# Reading the interface of a minibinder against a bacterial killer protein

The target, a plasmid maintenance system killer protein: MENIKLEYKTKKIQNQCQDLKNARKKFGARIAEKLLALVNVLEAAENLQDINSLQVYHVHQLDGNRKNELALDIDGRKSQYRLIIRPLNQSDTAGDDVIRYYRGIEIISIEEVSKHYE

The starting binder, 64 residues long: SLKEEIRVLIRLSKKVKAKFEKRGDKEAAAKLQKVIEALAKDGVTEKDVAELTEDFEGVVPYAN

In silico complex, binder last:
């Protein structure tokens, strides 16, 4: 039984995701705790479909030129914070079977913690 | 589905509980065991899962 392999786009995002004190300084206590919880959940998951099954995270594809990236809610739909990730072991195209596509995602890069306008 | 969400959350809770057990954090492990047991009961609702997810997320940041 294998877990998702996490990579990080930059050292800055890695520090934010792995160091609770650093995350608290940047995002405040609540978002920092939610962020670290989500990162630990990603590390425990077998593939991205595990995360997609958890309603709290609302996995979804980004619009436009960012179609190769997915967003996860950090603190629900009303919060504007999202974790942006990029699959590394799948094509950019989901095809007809989205669940099968997510099930194949086992290596991801954490790209940023975004405060989304939507 | 709700049943799939419960099954996944139980599996994830067990994996994180094992991390706490390996490093000797019995209190955190016990908190996750309570989450696992609550999720395994009959009649668990969507509201129950949301609350138990919040409980799970309150423990998990400290697993690293």

The binder uses its first and third helices to cover a mostly helical site. Helix 1 lies along target A44, A45, E46, D50 and S53 to Q55. Helix 3 and the tail after it reach target L20, the stretch from R30 to V41, and V56 and Y57.

All structures and binding outcomes here are computed, so however plausible they look, none is a measurement. Each design edits the binder and is compared with the baseline, meaning the best design up to that point.

## 1. V8L and E57K

Binder V8 sits against target D50, S53 and L54. Binder E57 forms a salt bridge with target K34, hydrogen bonds to Y57 and touches A37.

What happens to predicted binding is that it drops sharply. The model cannot place the binder reliably, so there are no new contacts to read. Lysine could repel target K34, or leucine could crowd the valine's spot.

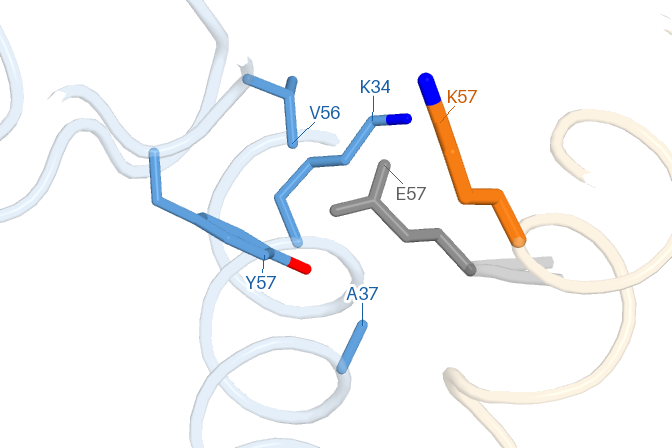
E57K near target K34, A37, V56 and Y57, with the old side chain gray, the new one orange and target residues blue, as in all the close-ups. In every panel, a dashed line is a polar contact in that particular model; only those that persist from model to model count as bonds in the text.

## 2. L12W and V60F

Binder L12 rests on target A44 and A45. Binder V60 touches target A37 and N40, and its backbone hydrogen bonds to N40.

Predicted binding after these edits: greatly reduced, with no dependable bound structure. Both side chains grow considerably, so crowding is plausible, though either could be responsible.

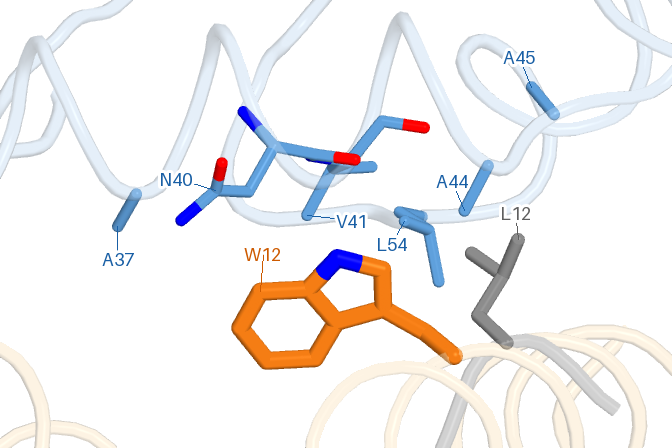
L12W among target A37, N40, V41, A44, A45 and L54.

## 3. K15E and V60S

Binder K15 pairs with target E46, leans on A44, and hydrogen bonds to N3 and the A44 backbone. Binder V60 covers target A37 and N40.

The predicted effect on binding is unfavorable. Binder E15 only touches target A44, and binder S60 keeps just the backbone bond to N40. Glutamate cannot donate hydrogen bonds as lysine does, and serine offers little nonpolar surface, so both may cost something.

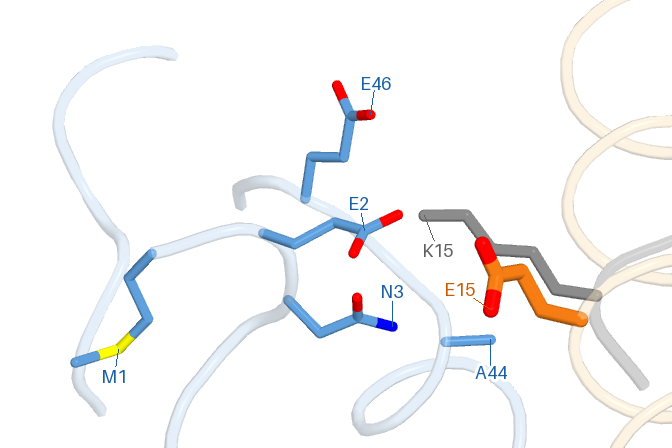
K15E beside target N3, A44 and E46.

## 4. E5A and A63L

Binder E5 lies on target L54 and Q55 and hydrogen bonds to the Q55 backbone. Binder A63, in the tail, only grazes target N40.

The pair is predicted to disfavor complex formation. Binder A5 loses the hydrogen bond and most of its packing, while L63 adds nothing. Binder N64 reaches target L36, but T53, V60 and Y62 of the binder all lose contacts. The shortened side chain at 5 is a plausible cause.

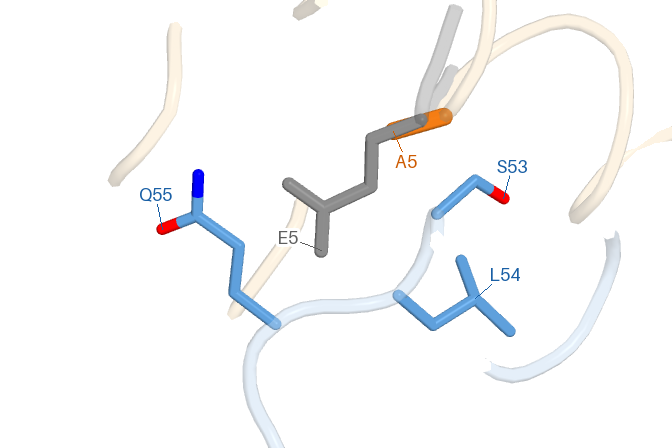
E5A next to target S53, L54 and Q55.

## 5. L12N and V60L

Binder L12 covers target A44 and A45, and binder V60 meets target A37 and N40.

Modelled binding goes down a long way. Binder N12 keeps only target A44, while binder L60 retains the valine's contacts. A salt bridge appears between binder K19 and target E43, and the one between binder E54 and target K34 disappears. Burying a polar amide against alanine may be costly, but the contacts hardly explain so large a drop.

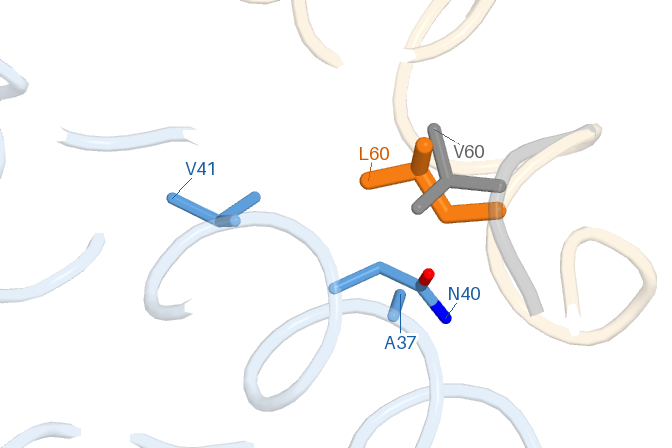
V60L facing target A37, N40 and V41.

## 6. R11K and P61F

Binder R11 forms salt bridges with target E46 and D50. Binder P61, at the end of helix 3, touches target E33 and A37.

Binding as predicted: improved, making this the new baseline. Binder K11 preserves the salt bridges. Binder F61 spreads over target L20, E33, L36 and A37, and its backbone bonds to N40, although binder V60 and Y62 give up some packing. The ring's cover of nonpolar surface is the likeliest explanation, but neither edit is tested alone.

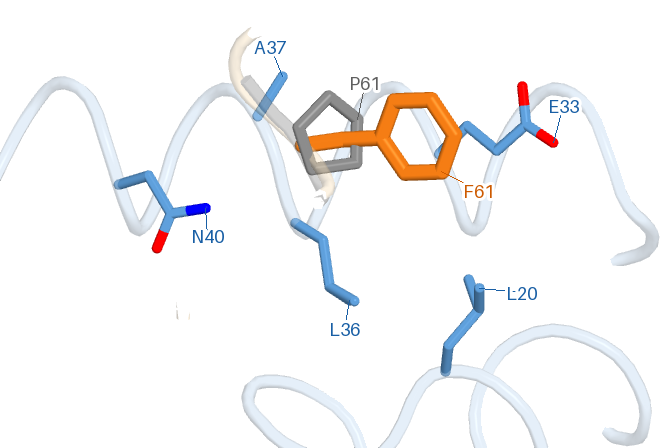
P61F with target L20, E33, L36, A37 and N40.

## 7. K15Y and E57I

Binder K15 hydrogen bonds to target N3 and the A44 backbone. Binder E57 engages target K34, A37 and Y57.

The computed effect is essentially null. Binder Y15 keeps the bond to target N3 and rests on M1, N3 and A44. Binder I57 exchanges its former contacts for target V56, and binder E54 loses its bridge to target R30. New packing may offset the lost polar interactions.

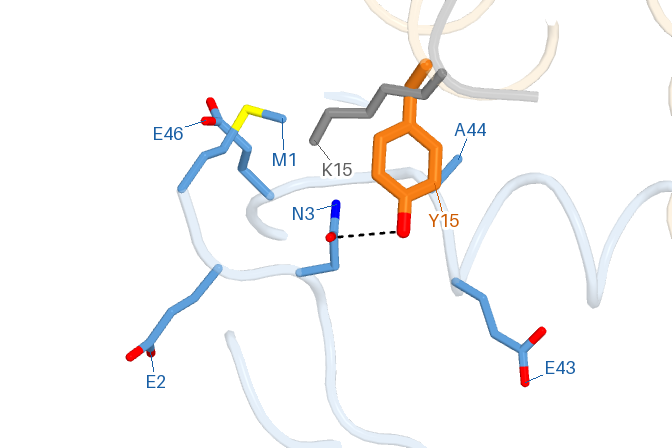
K15Y near target M1, N3, A44 and E46.

## 8. L9F and N64E

Binder L9 touches target L54, and the binder's last residue, N64, brushes target N40.

These edits likely disfavor the modelled complex. Binder F9 hardly reaches target L54, and binder E64 has no lasting partner. Binder E57 loses its packing on target Y57, and binder E54 ends up near the like-charged target D75. Poorer fit and repulsion could both contribute.

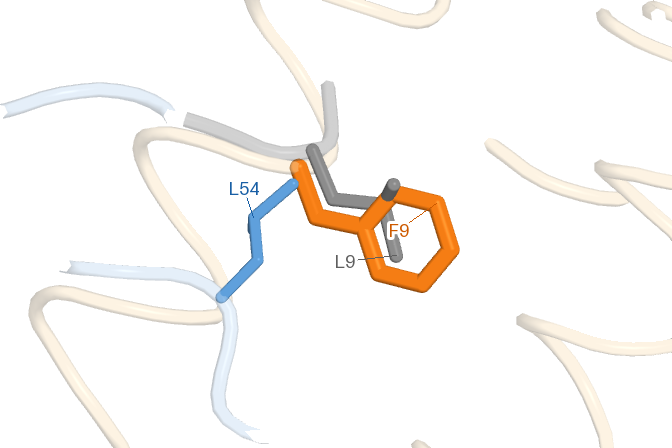
L9F beside target L54.

## 9. V16T and F61Y

Binder V16 just reaches target A44. Binder F61 covers target L20, E33, L36 and A37.

Predicted binding stays put, and so does the baseline. Binder T16 is as marginal as the similarly sized valine, and binder Y61 repeats the phenylalanine's contacts. The added hydroxyls seem to be tolerated without finding partners.

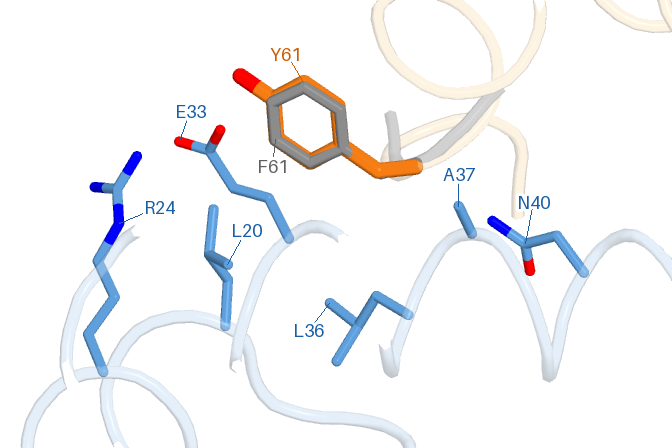
F61Y with target L20, R24, E33, L36, A37 and N40.

## 10. V16F and E57Q

Binder V16 makes only glancing contact with target A44. Binder E57 has its salt bridge to target K34 and its hydrogen bond to Y57, and touches A37 and Y57.

Predicted binding after this pair: improved, so both edits enter the baseline. Binder F16 reaches across target N40, V41 and A44, while binder L12 lets go of target A45. Binder Q57 hydrogen bonds to target K34 and Y57 and lies against K34 and A37. The ring probably fills space that valine leaves empty, while the amide keeps polar contacts without a charge. Their separate contributions are unknown.

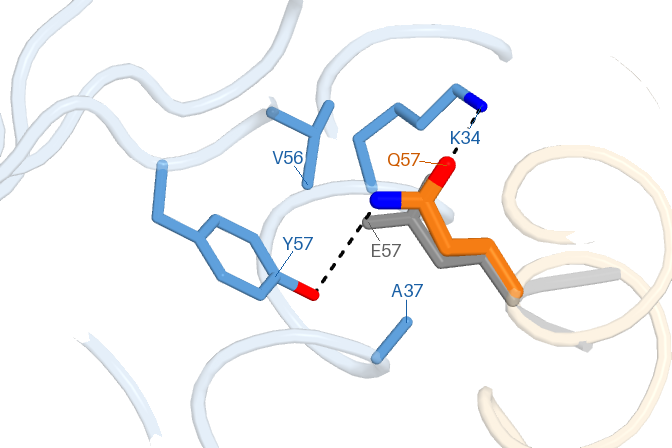
E57Q among target K34, A37, V56 and Y57.

## 11. L9V and L32M

Binder L9 rests on target L54. Binder L32, in helix 2, makes no sustained contact with the target.

The effect on predicted binding is negligible. Binder V9 nearly loses touch with target L54, and binder M32 stays off the interface. That suggests the contact at position 9 contributes little.

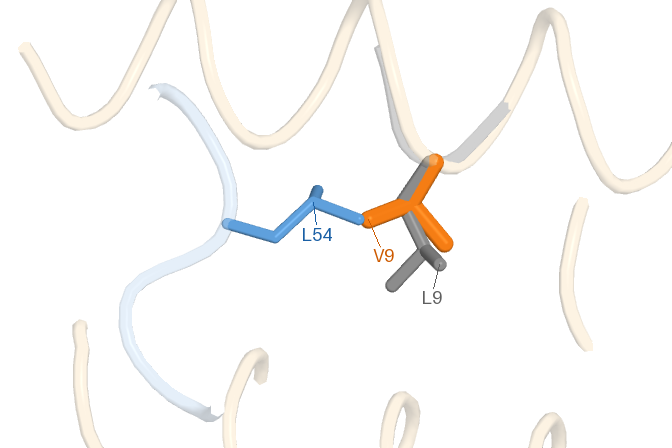
L9V next to target L54.

## 12. L12F and Q57H

Binder L12 now touches just target A44. Binder Q57 bonds to target K34 and Y57.

The model leaves complex formation about where it was. Binder F12 meets target V41, A44, A45, D50 and L54, while binder H57 keeps the hydrogen bonds and adds packing on target V56 and Y57. However, binder E5, L9 and K15 each lose a contact. The rings may gain locally at their neighbors' expense.

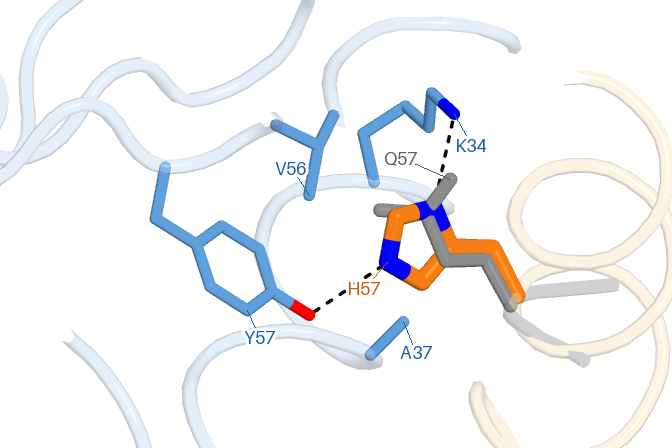
Q57H facing target K34, A37, V56 and Y57.

## 13. F16Y and E54V

Binder F16 covers target N40, V41 and A44. Binder E54 forms salt bridges with target R30 and K34.

Computed binding holds steady. Binder Y16 trades target V41 for a hydrogen bond to the N40 backbone, and binder V54 only skims target K34. The lost salt bridges may be worth little, as is common at protein surfaces, or the tyrosine may compensate.

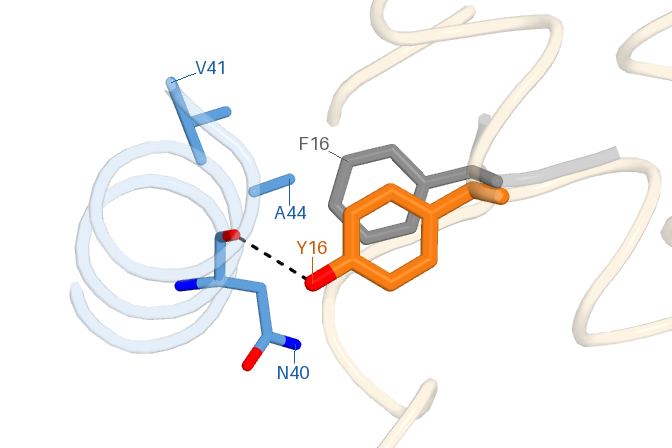
F16Y against target N40, V41 and A44.

## 14. E5D and L9R

Binder E5 lies along target S53 to Q55, bonding to the Q55 backbone. Binder L9 touches target L54.

Predicted binding here: unchanged. Binder D5 retains the hydrogen bond and the contacts with target L54 and Q55, and binder R9 still touches L54, presumably through its nonpolar stem. Binder Q57 loses its bond to target Y57. Both replacements appear to preserve enough of their roles.

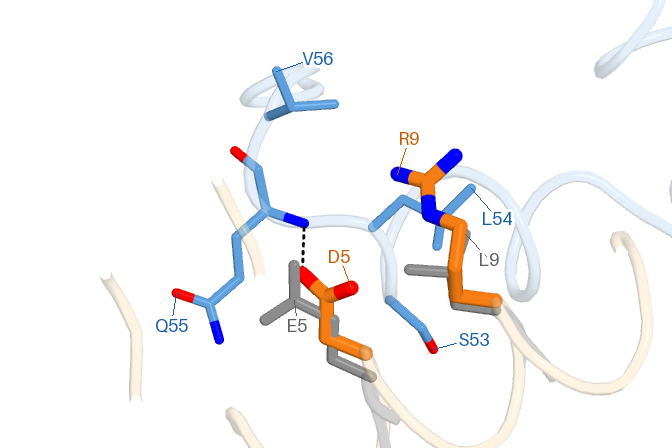
E5D and L9R near target S53, L54, Q55 and V56.

## 15. F61D and N64A

Binder F61 spans target L20, E33, L36 and A37, while binder N64 grazes target N40.

The computed effect on binding is unfavorable. Binder D61 loses target L20, L36 and the backbone bond to N40, and brings a negative charge close to E33. Binder Q57 also slips off target A37. Since binder A64 remains peripheral, lost packing and repulsion at 61 are the likelier causes.

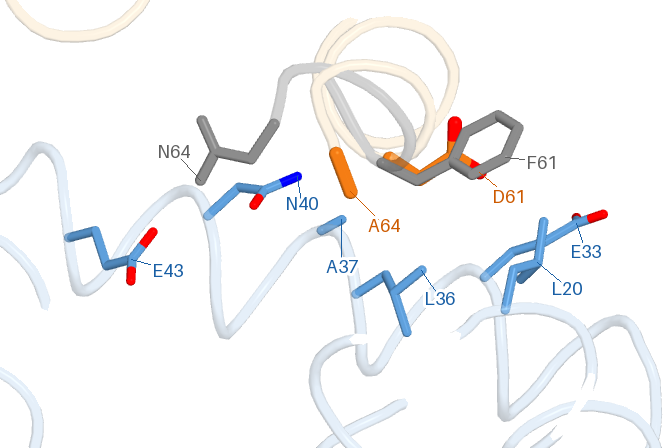
F61D and N64A with target L20, E33, L36, A37, N40 and E43.

## 16. T53M and F61L

Binder T53 touches target V56, and binder F61 lies over target L20, E33, L36 and A37.

The prediction leaves complex formation largely unaffected. Binder M53 adds target L54, which binder L9 releases. Binder L61 falls short of target L20 but keeps the rest. Position 61 may need nonpolar bulk more than aromaticity, though methionine could be masking a loss.

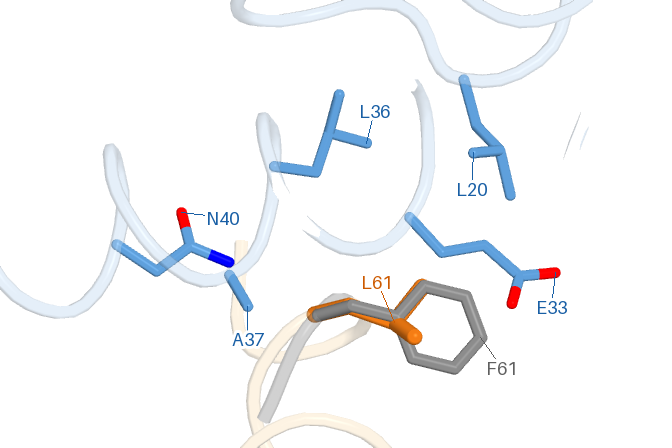
F61L beside target L20, E33, L36, A37 and N40.

## 17. L12I and N64S

Binder L12 sits on target A44, and binder N64 lightly touches target N40.

Expected binding stays about level. Binder I12 only brushes target V41, A44 and L54, while binder K15 picks up packing on A44. Binder S64 remains marginal. Staying nonpolar at 12 may matter more than the exact contacts.

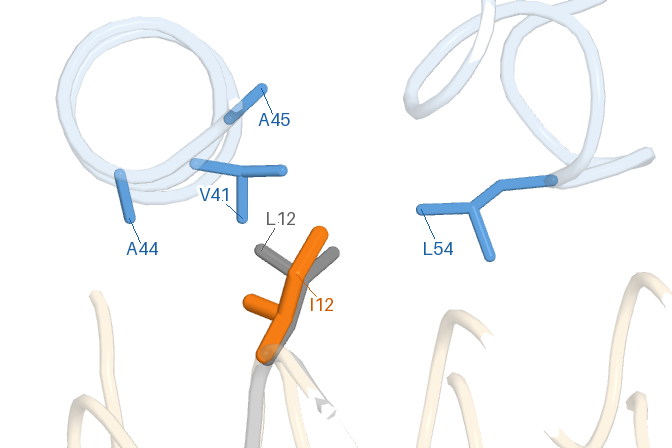
L12I among target V41, A44, A45 and L54.

## 18. E5Q and F16S

Binder E5 contacts target S53, L54 and Q55. Binder F16 covers target N40, V41 and A44.

Binding in the model: reduced. Binder Q5 keeps the bond to the target Q55 backbone and most of the packing, but binder S16 scarcely reaches target A44. Binder L12 regains target A45, and binder L9 loses L54. Removing the ring is the more likely cause, although the lost charge at 5 could contribute.

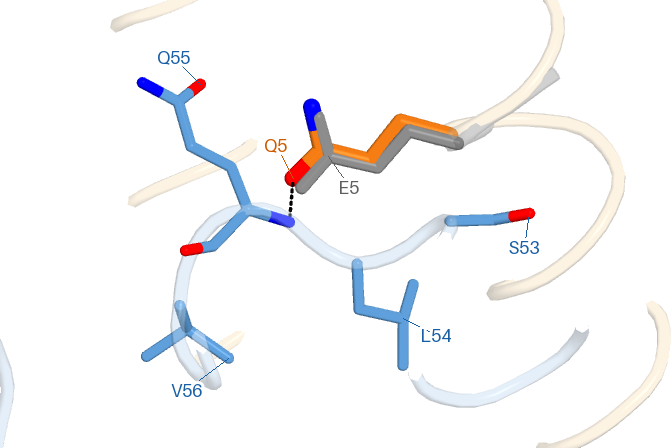
E5Q next to target S53, L54, Q55 and V56.

## 19. E4R and A63L

In this baseline, binder E4 has only faint contact with target S53, as does binder A63 with target N40.

The predicted effect is about null. Binder R4 touches and hydrogen bonds to target S53, binder L63 remains peripheral, and binder L9 loses target L54. A hydrogen bond at the rim probably earns little because water competes for it. Seeing A63L tolerated here also points toward E5A as the problem in design 4.

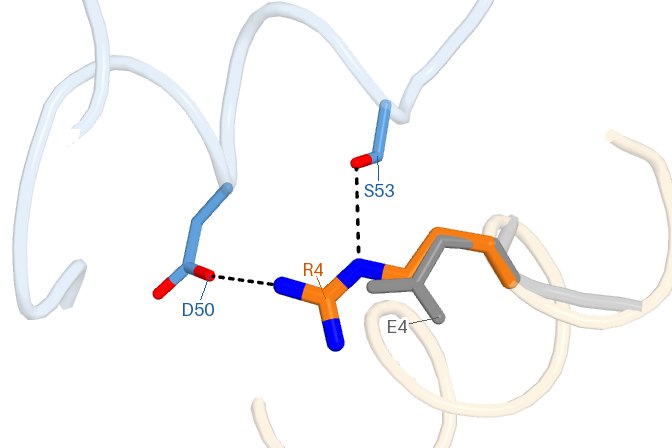
E4R near target D50 and S53.

## The best design and what this target wants

Design 10 is the best overall. It carries R11K, V16F, E57Q and P61F, has a confidently modelled interface, and is predicted to bind far better than the starting binder.

Its sequence: SLKEEIRVLIKLSKKFKAKFEKRGDKEAAAKLQKVIEALAKDGVTEKDVAELTEDFQGVVFYAN

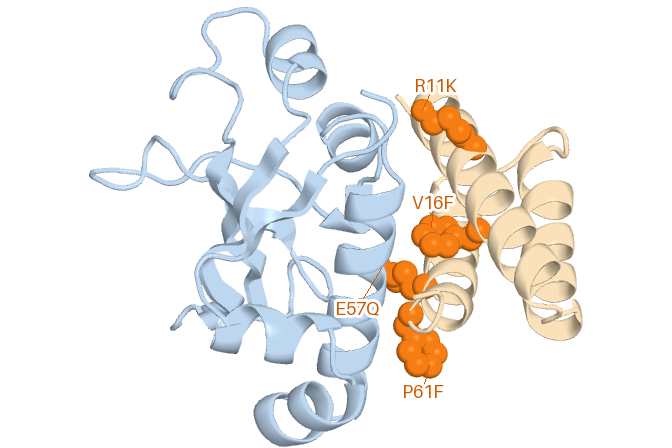
The whole final complex, with the target pale blue, the binder pale orange and the side chains that differ from the start as orange spheres.

Because edits come in pairs, preferences at single positions are inferences. The predictions most clearly favor large hydrophobic side chains at binder 16, over target N40, V41 and A44, and at binder 61, over target L20, L36 and A37. Phenylalanine suits both, tyrosine is tolerated at both, and leucine is tolerated at 61.

Around these, the predictions favor keeping binder V8 against target L54 and V60 against target A37, with leucine, isoleucine or phenylalanine at 12. Binder F56 on target V41 is untested. Polar contacts come from an acid at binder 5 for the target Q55 backbone, a positive charge at 11 for E46 and D50, a hydrogen bond donor at 15 for N3, and glutamine or histidine at 57 for K34 and Y57. Binder 4, 54 and 63 look more forgiving.

The predictions argue against alanine at binder 5, serine at 16, acids at 15 or 61, and lysine at 57. Treat tryptophan or asparagine at 12, the L9F and N64E pair, and replacements for V8 or V60 with caution, since these appear only in designs predicted to bind worse.